# Mutating a minibinder against a collagen-like protein

The starting design was a 94-residue, mostly helical minibinder modelled against a collagen-like protein from Eubacteriales. The effects described here come from computed structures and are unverified predictions, not measurements.

Target sequence: MALPKPLRKIEVYLYALATGEKGGLPKARTRVESYLKYLAENPPQGPAGPKGDAGKGVKSITLTTNETGAVTGGTVTYTDDSTSPITVTSSQG

Starting design: SDDDDDYDLDDFERFLRSVGSALSEIVDLLTPMFLRVFAEFVKKSNMSFRRILRIFRRLLRQLKDMVERIRNGELTIITYDDVERILRRIVRSV

Computed backbone of the complex, before any changes:
């Protein structure tokens, strides 16, 4: 399966996603590359989203802020209506 | 405008490294959500690869803008539907 040259790594992933042709995808090194490579290899209609929960994805994110507007926490709601907390680790500011 | 279409993934990854620990977890939730919406759209479309690339770059810019609004306390609720609306607006504009 030959791709037009020269393609950057991200373009190879996007081409594979668009065509369904997924042989020989390059090694992912960054967070975005990893997500795209996963999606090219597992197009939507398959497994749950990149976070790995089977049969569900993120439906919404609700954030809690303090009086200055800084995020202190929140809640993730998934497509099956289950929830997980968002943990904020304070970093001394 | 063609310069705007040359947004580099390196710039986005640099932005991700600049966020604080609180926003890092939020980015870890938002980035896959955005990319999944994008992938679902690409799978059902038959547009040119060049157009797909342009849409992708603008979507990453919108993700960065969203994280900045969260940082400023201007945005506290994000839904999958919001991300789909952002994507459809981009598609109409390219």
């Amino acid at each position: 399966m030959a791709l037009p040259k020269p393609l950057r790594k991200i373009e190879v992933y996007l081409y594979a996603l668009a065509t369904g042709e997924k042989g020989g995808l390059p090694k992912a090194r960054t967070r975005v590359e990893s997500y795209l490579k996963y999606l090219a290899e597992n197009p939507p209609q398959g497994p749950a989203g990149p976070k790995g929960d089977a049969g569900k994805g993120v439906k919404s994110i609700t954030l809690t802020t303090n009086e200055t507007g800084a995020v202190t926490g929140g809640t993730v709601t998934y497509t099956d209506d289950s929830t997980s907390p968002i943990t904020v680790t304070s970093s001394q500011g | 405008s063609d310069d705007d279409d040359d947004y580099d993934l390196d710039d986005f990854e640099r932005f991700l490294r600049s966020v604080g620990s609180a926003l890092s977890e939020i980015v870890d939730l938002l980035t896959p959500m955005f990319l999944r919406v994008f992938a679902e759209f690409v799978k059902k479309s038959n547009m040119s690869f060049r157009r797909i690339l342009r849409i992708f770059r603008r979507l990453l810019r919108q993700l960065k803008d969203m994280v900045e609004r969260i940082r400023n306390g201007e945005l506290t609720i994000i839904t999958y539907d919001d991300v789909e609306r952002i994507l459809r607006r981009i598609v109409r504009s390219v």

The binder lay across two surfaces. Its first three helices met the target's helices, with binder Leu35, Phe38, Val42 and Phe56 covering a hydrophobic patch around target Leu14, Leu17 and Leu36. Binder Ile26, Leu29 and Leu30 rested on the target's strands, while binder residues 76 to 80 formed backbone hydrogen bonds along the strand from target Lys59 to Leu63.

Each variant was made from the best design so far, called the working design, and compared with it. All mutations were in the binder.

## Leu16Ser, Ala39Thr and Phe56Leu

Together, Leu16Ser, Ala39Thr and Phe56Leu seemed to leave predicted affinity intact. Serine still met target Arg31, and threonine kept target Leu17 and Leu39 but lost Pro44. The smaller Leu56 gave up most of phenylalanine's contact with target Ile10, Leu14 and Leu36. New packing by binder Phe38 and Leu53 may have compensated. The starting design was retained.

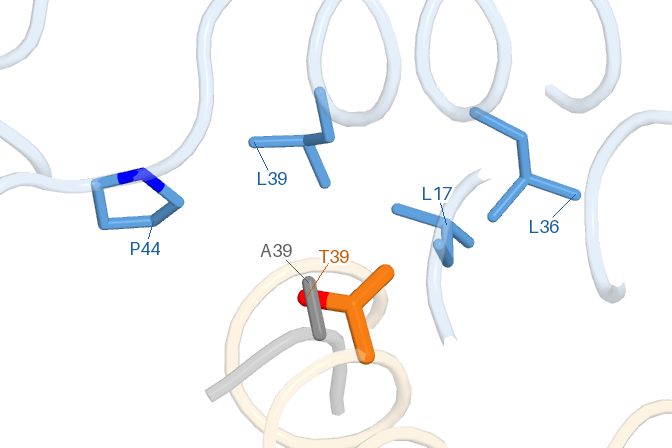
Ala39Thr near target Leu17, Leu39 and Pro44, with the old side chain gray, the new one orange and target residues blue. Here and below, any dashes link polar atoms that lie close in one sampled model; the text goes by what most predictions agree on, which may be fewer bonds.

## Ala22Glu, Glu25His and Lys43Arg

The Ala22Glu, Glu25His and Lys43Arg variant was expected to show stronger binding, and it became the working design. Glu22, in a loop, only grazed the target. His25, unlike the glutamate, packed against target Ile86 and hydrogen-bonded to the Thr87 backbone. Arg43 traded lysine's hydrogen bond to the target Pro44 backbone for one to the Leu17 backbone, and lay against Leu17 and Pro43. Both ends of the second helix thus appeared better anchored, though no single mutation could be credited.

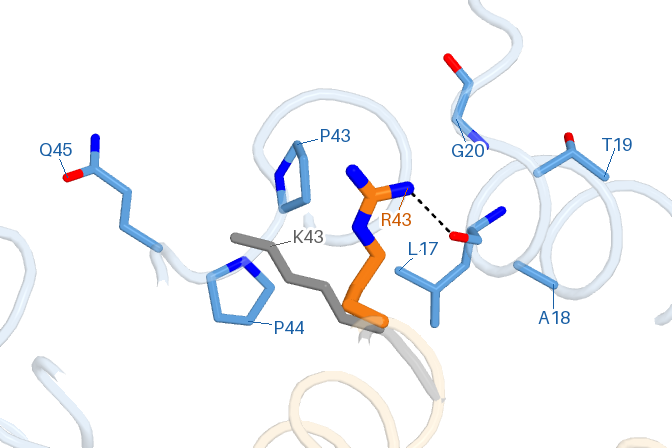
Lys43Arg with target Leu17, Pro43 and Pro44.

## Asp10Trp

The Asp10Trp mutation was predicted to be neutral for affinity and was set aside. Neither side chain held a lasting target contact from this first-helix position, so the large ring apparently had nothing to cover.

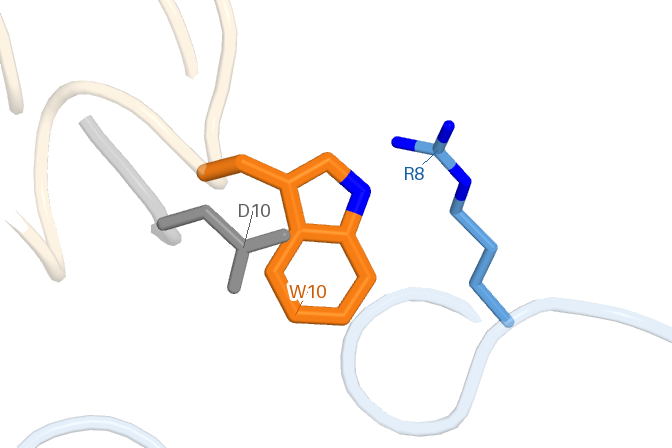
Asp10Trp with target Arg8.

## Glu40Val, Ile70Val and Leu75Phe

Glu40Val, Ile70Val and Leu75Phe seemed to preserve modelled affinity and were not kept. Val40 retained target Pro44 and added Gly46. Val70 still packed on target Leu63, which Phe75, like the leucine before it, merely brushed. The nonpolar contacts had changed little.

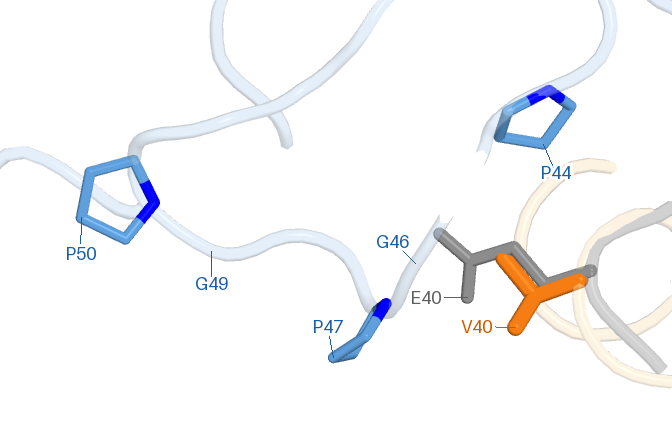
Glu40Val with target Pro44 and Gly46.

## Leu35Ala, Arg36Asn and Val42Ile

The Leu35Ala, Arg36Asn and Val42Ile variant was expected to bind more weakly and was dropped. In the second helix, alanine could not reach target Tyr35 and Leu36 as leucine had. Ile42 kept target Ala18 but lost Leu17, while position 36 remained marginal. Thinner hydrophobic packing was a likely cause, but the mutations were not separated.

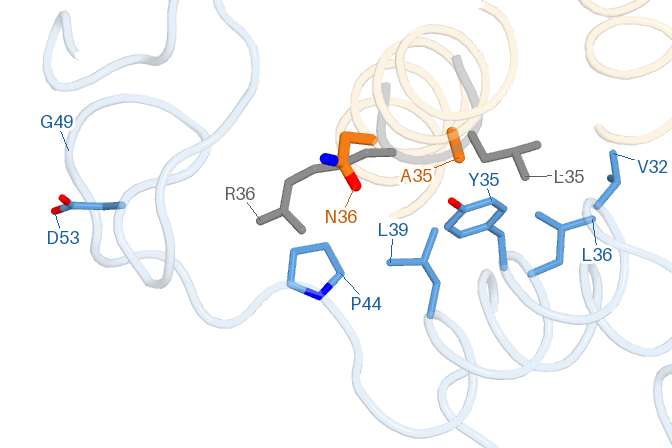
Arg36Asn and Leu35Ala with target Tyr35, Leu36, Leu39 and Pro44.

## Leu30Glu, Met33Phe and Phe38Tyr

Leu30Glu, Met33Phe and Phe38Tyr were predicted to reduce affinity sharply and were discarded. The model could no longer place the binder reliably. Leu30 and Met33 had covered target Ile61, Met33 also Val58, and Phe38 had met target Leu14. Adding charge, bulk and a hydroxyl to these nonpolar contacts offered several possible causes.

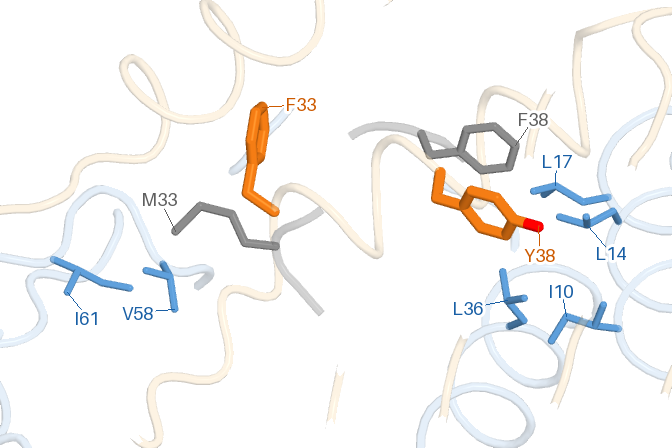
Phe38Tyr and Met33Phe laid onto the earlier pose, with target Leu14, Val58 and Ile61.

## Asp8Asn, Leu29Gln and Arg43Met

Asp8Asn, Leu29Gln and Arg43Met seemed to diminish predicted affinity greatly and were rejected. Neutral Asn8 lost the salt bridge to target Arg8. Gln29 placed a polar amide against target Ile61 and Val76, and it let go of Ile86, as did binder His25 and Ile26. Met43 still packed on target Leu17 but lacked arginine's hydrogen bond. Any of these losses could have contributed.

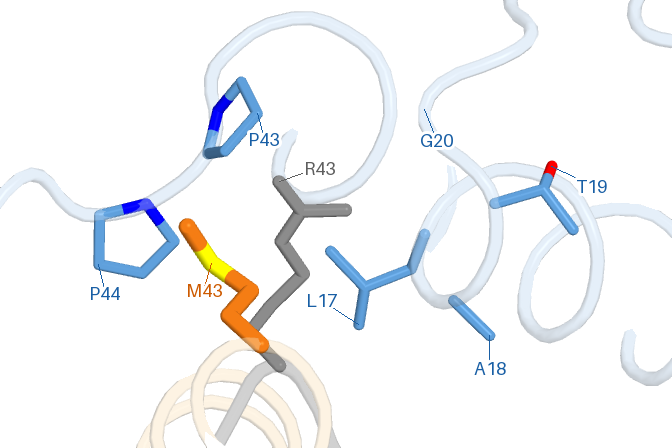
Arg43Met with target Leu17, Pro43 and Pro44.

## Leu30Lys

The Leu30Lys variant was expected to bind far more weakly and was not kept. This mutation alone left no dependable model of the complex. Leucine had packed on target Ile61, and burying a charge there was probably costly, which would also fit the variant containing Leu30Glu.

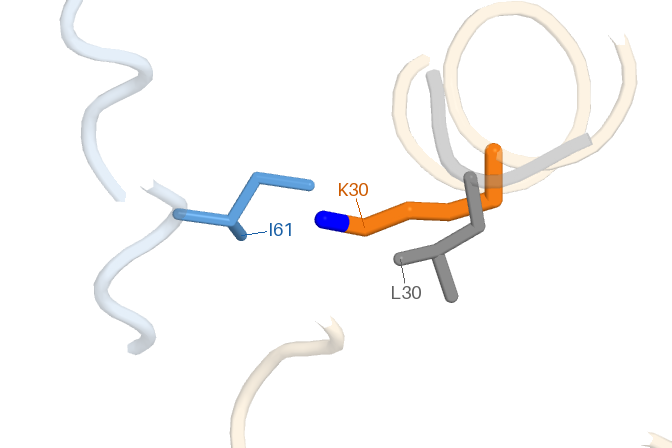
Leu30Lys laid onto the earlier pose, with target Ile61.

## Pro32Gln

The Pro32Gln mutation was predicted to enhance affinity and entered the working design. Proline had touched only target Tyr35, whereas glutamine also reached Val58. Binder Arg36 gained contact with target Gly57 and a hydrogen bond to the Gly55 backbone, and binder Leu23 settled on target Val88. Besides lengthening the side chain, replacing proline restored a backbone NH, which may have relaxed the second helix.

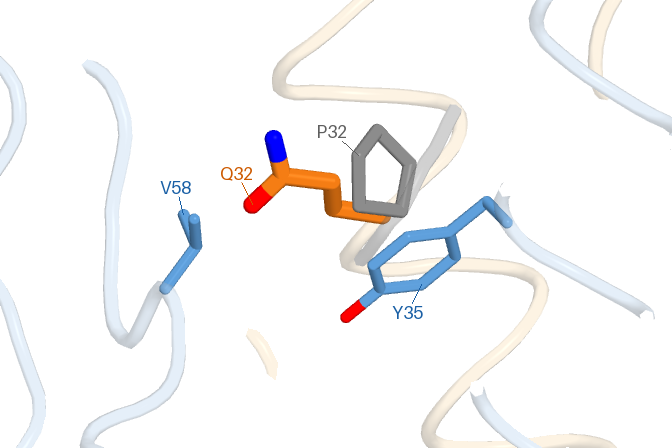
Pro32Gln with target Tyr35 and Val58.

## Ile77Glu

Ile77Glu seemed to leave computed affinity unchanged and was not adopted. Both side chains only skimmed target Ile61 and Thr62. Strand pairing relies on backbone atoms, which probably let this lightly engaged position accept a charge.

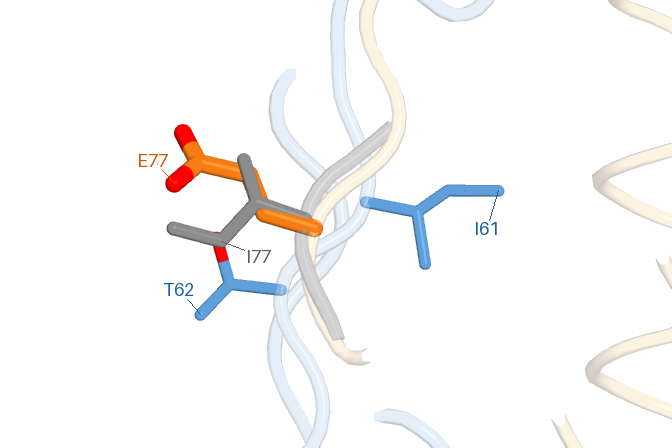
Ile77Glu with target Ile61 and Thr62.

## Tyr80Arg

The Tyr80Arg variant was expected to bind more strongly and became the working design. Just past the binder's strand, arginine preserved the packing and backbone hydrogen bond with target Lys59 and added contact with Val58. Its long, flexible side chain may have fitted this edge better than a ring. However, binder Met33 lost target Ile61 and binder Phe38 lost target Leu17, so the contacts explained the gain only partly.

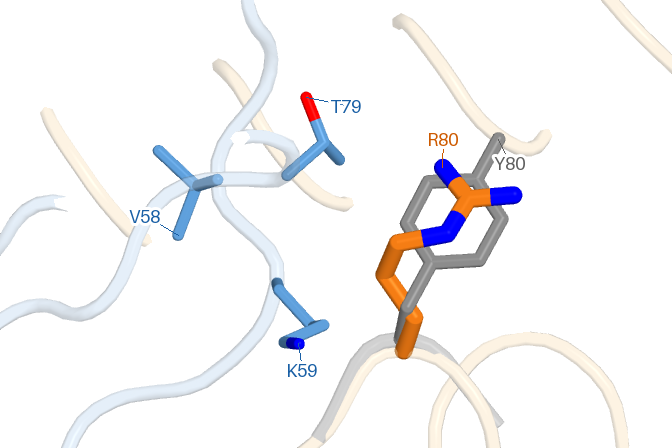
Tyr80Arg with target Val58 and Lys59.

## Gly73Asn

The Gly73Asn mutation was predicted to be neutral and was left out. Asparagine firmed up a faint loop contact with target Gly69, but this peripheral addition apparently counted for little.

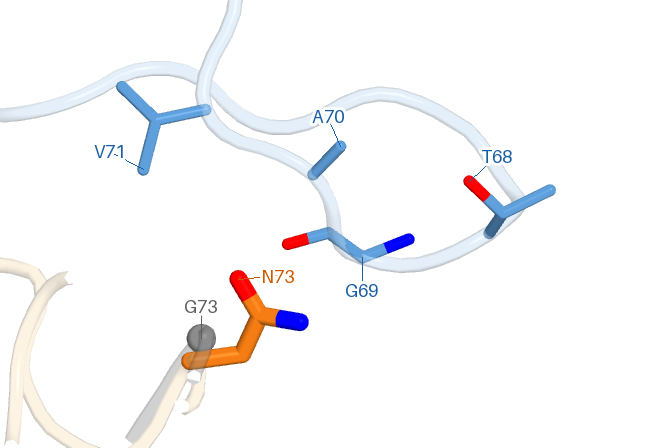
Gly73Asn with target Gly69.

## Asp28Gln

Asp28Gln seemed to leave predicted affinity intact and was not carried forward. In the second helix, aspartate had formed a salt bridge with target Arg31 and a hydrogen bond to Tyr35, while glutamine only grazed Arg31. These bonds may have been worth little because water competes for the same groups.

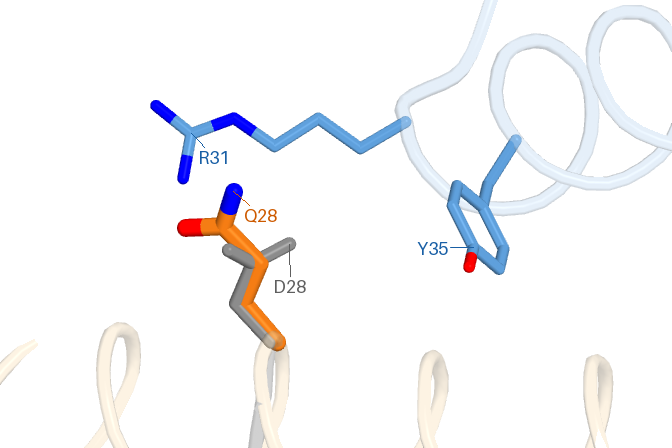
Asp28Gln with target Arg31 and Tyr35.

## Glu13Asp, Arg43Ala and Arg54Lys

The Glu13Asp, Arg43Ala and Arg54Lys variant was expected to show weaker binding and was dropped. The shorter Asp13 lost the hydrogen bond to target Thr30. Ala43 gave up the hydrogen bond to target Leu17 and the packing on Leu17 and Pro43. Position 54 had no stable target contact either way. Lost reach at 13, 43 or both was the likely explanation.

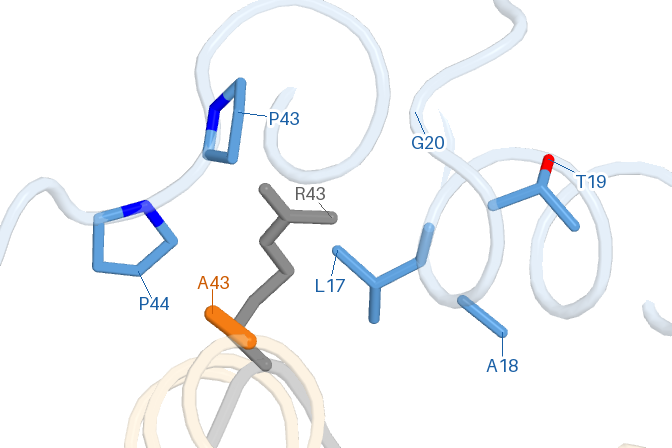
Arg43Ala with target Leu17, Pro43 and Pro44.

## Leu23Phe

The Leu23Phe mutation was predicted to have little effect on affinity and was not retained. Leucine had packed on target Val88, whereas the ring touched Val71 and Val88 only lightly, suggesting that this loop needed no exact fit.

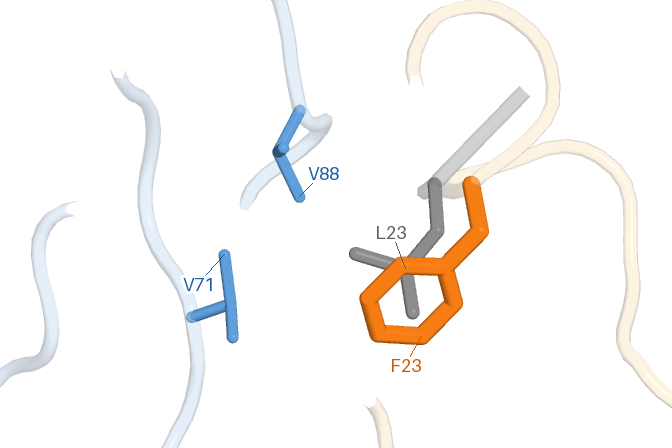
Leu23Phe with target Val71 and Val88.

## Ile70Leu

Ile70Leu seemed to maintain modelled affinity, and the working design stood. From the third helix, leucine met target Leu63 as isoleucine and valine had. Nonpolar character appeared to be enough, whatever the branching.

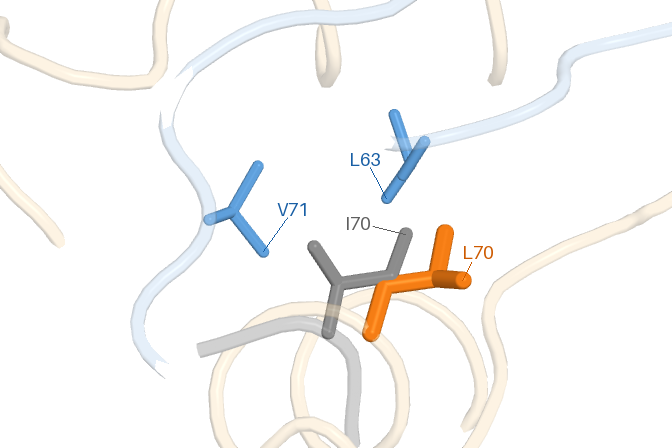
Ile70Leu with target Leu63 and Val71.

## Val42Glu

The Val42Glu variant was expected to bind much more weakly and was rejected. No trustworthy binding arrangement emerged. Valine had sat against target Leu17 and Ala18, where a carboxylate would probably shed water without finding a compensating partner.

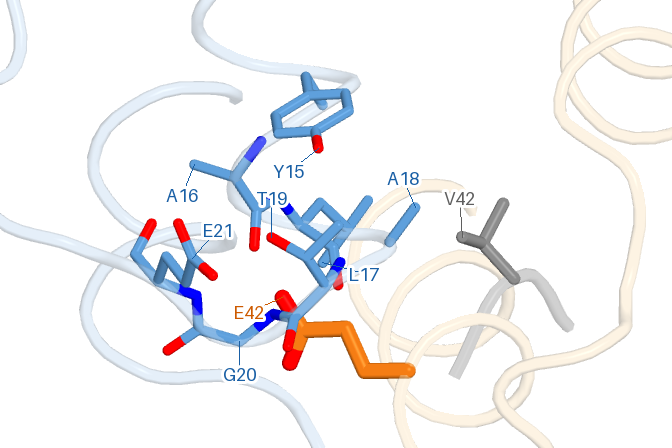
Val42Glu laid onto the earlier pose, with target Leu17 and Ala18.

## The final design

The best design carried Ala22Glu, Glu25His, Pro32Gln, Lys43Arg and Tyr80Arg. Its interface was confidently modelled, and it was predicted to bind far better than the starting design.

Final design: SDDDDDYDLDDFERFLRSVGSELSHIVDLLTQMFLRVFAEFVRKSNMSFRRILRIFRRLLRQLKDMVERIRNGELTIITRDDVERILRRIVRSV

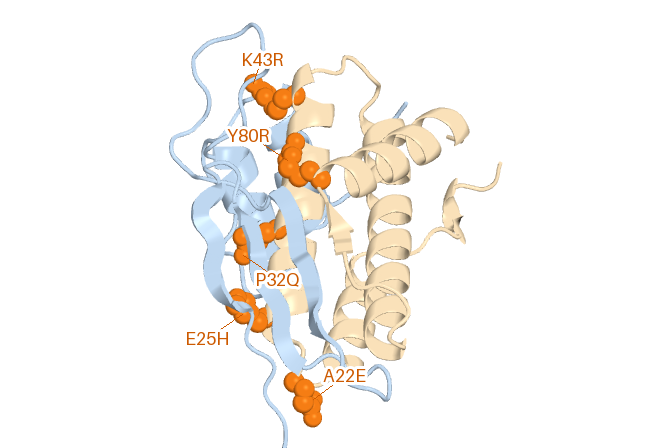
The final complex, with the target pale blue, the binder pale orange and side chains differing from the start as orange spheres.

## What the target wants from a binder

The predictions favored nonpolar side chains on both target surfaces. The clearest cases were binder Leu30 on target Ile61 and binder Val42 on target Leu17 and Ala18, where charges should be avoided. Combined mutations suggested, less firmly, keeping binder Leu29, Met33, Leu35 and Phe38. Backbone pairing with target Lys59, Ile61 and Leu63 was present in both the starting and final designs.

Around this core, the predictions favored long polar side chains that could also pack: binder Gln32 at target Tyr35 and binder Arg80 at target Val58 and Lys59. Binder His25 and Arg43, which hydrogen-bonded to the target backbone, and Glu13 at target Thr30 also looked worth keeping, although none was tested alone. Binder positions 10, 23, 28, 70, 73 and 77 tolerated the changes tried but offered no predicted gain.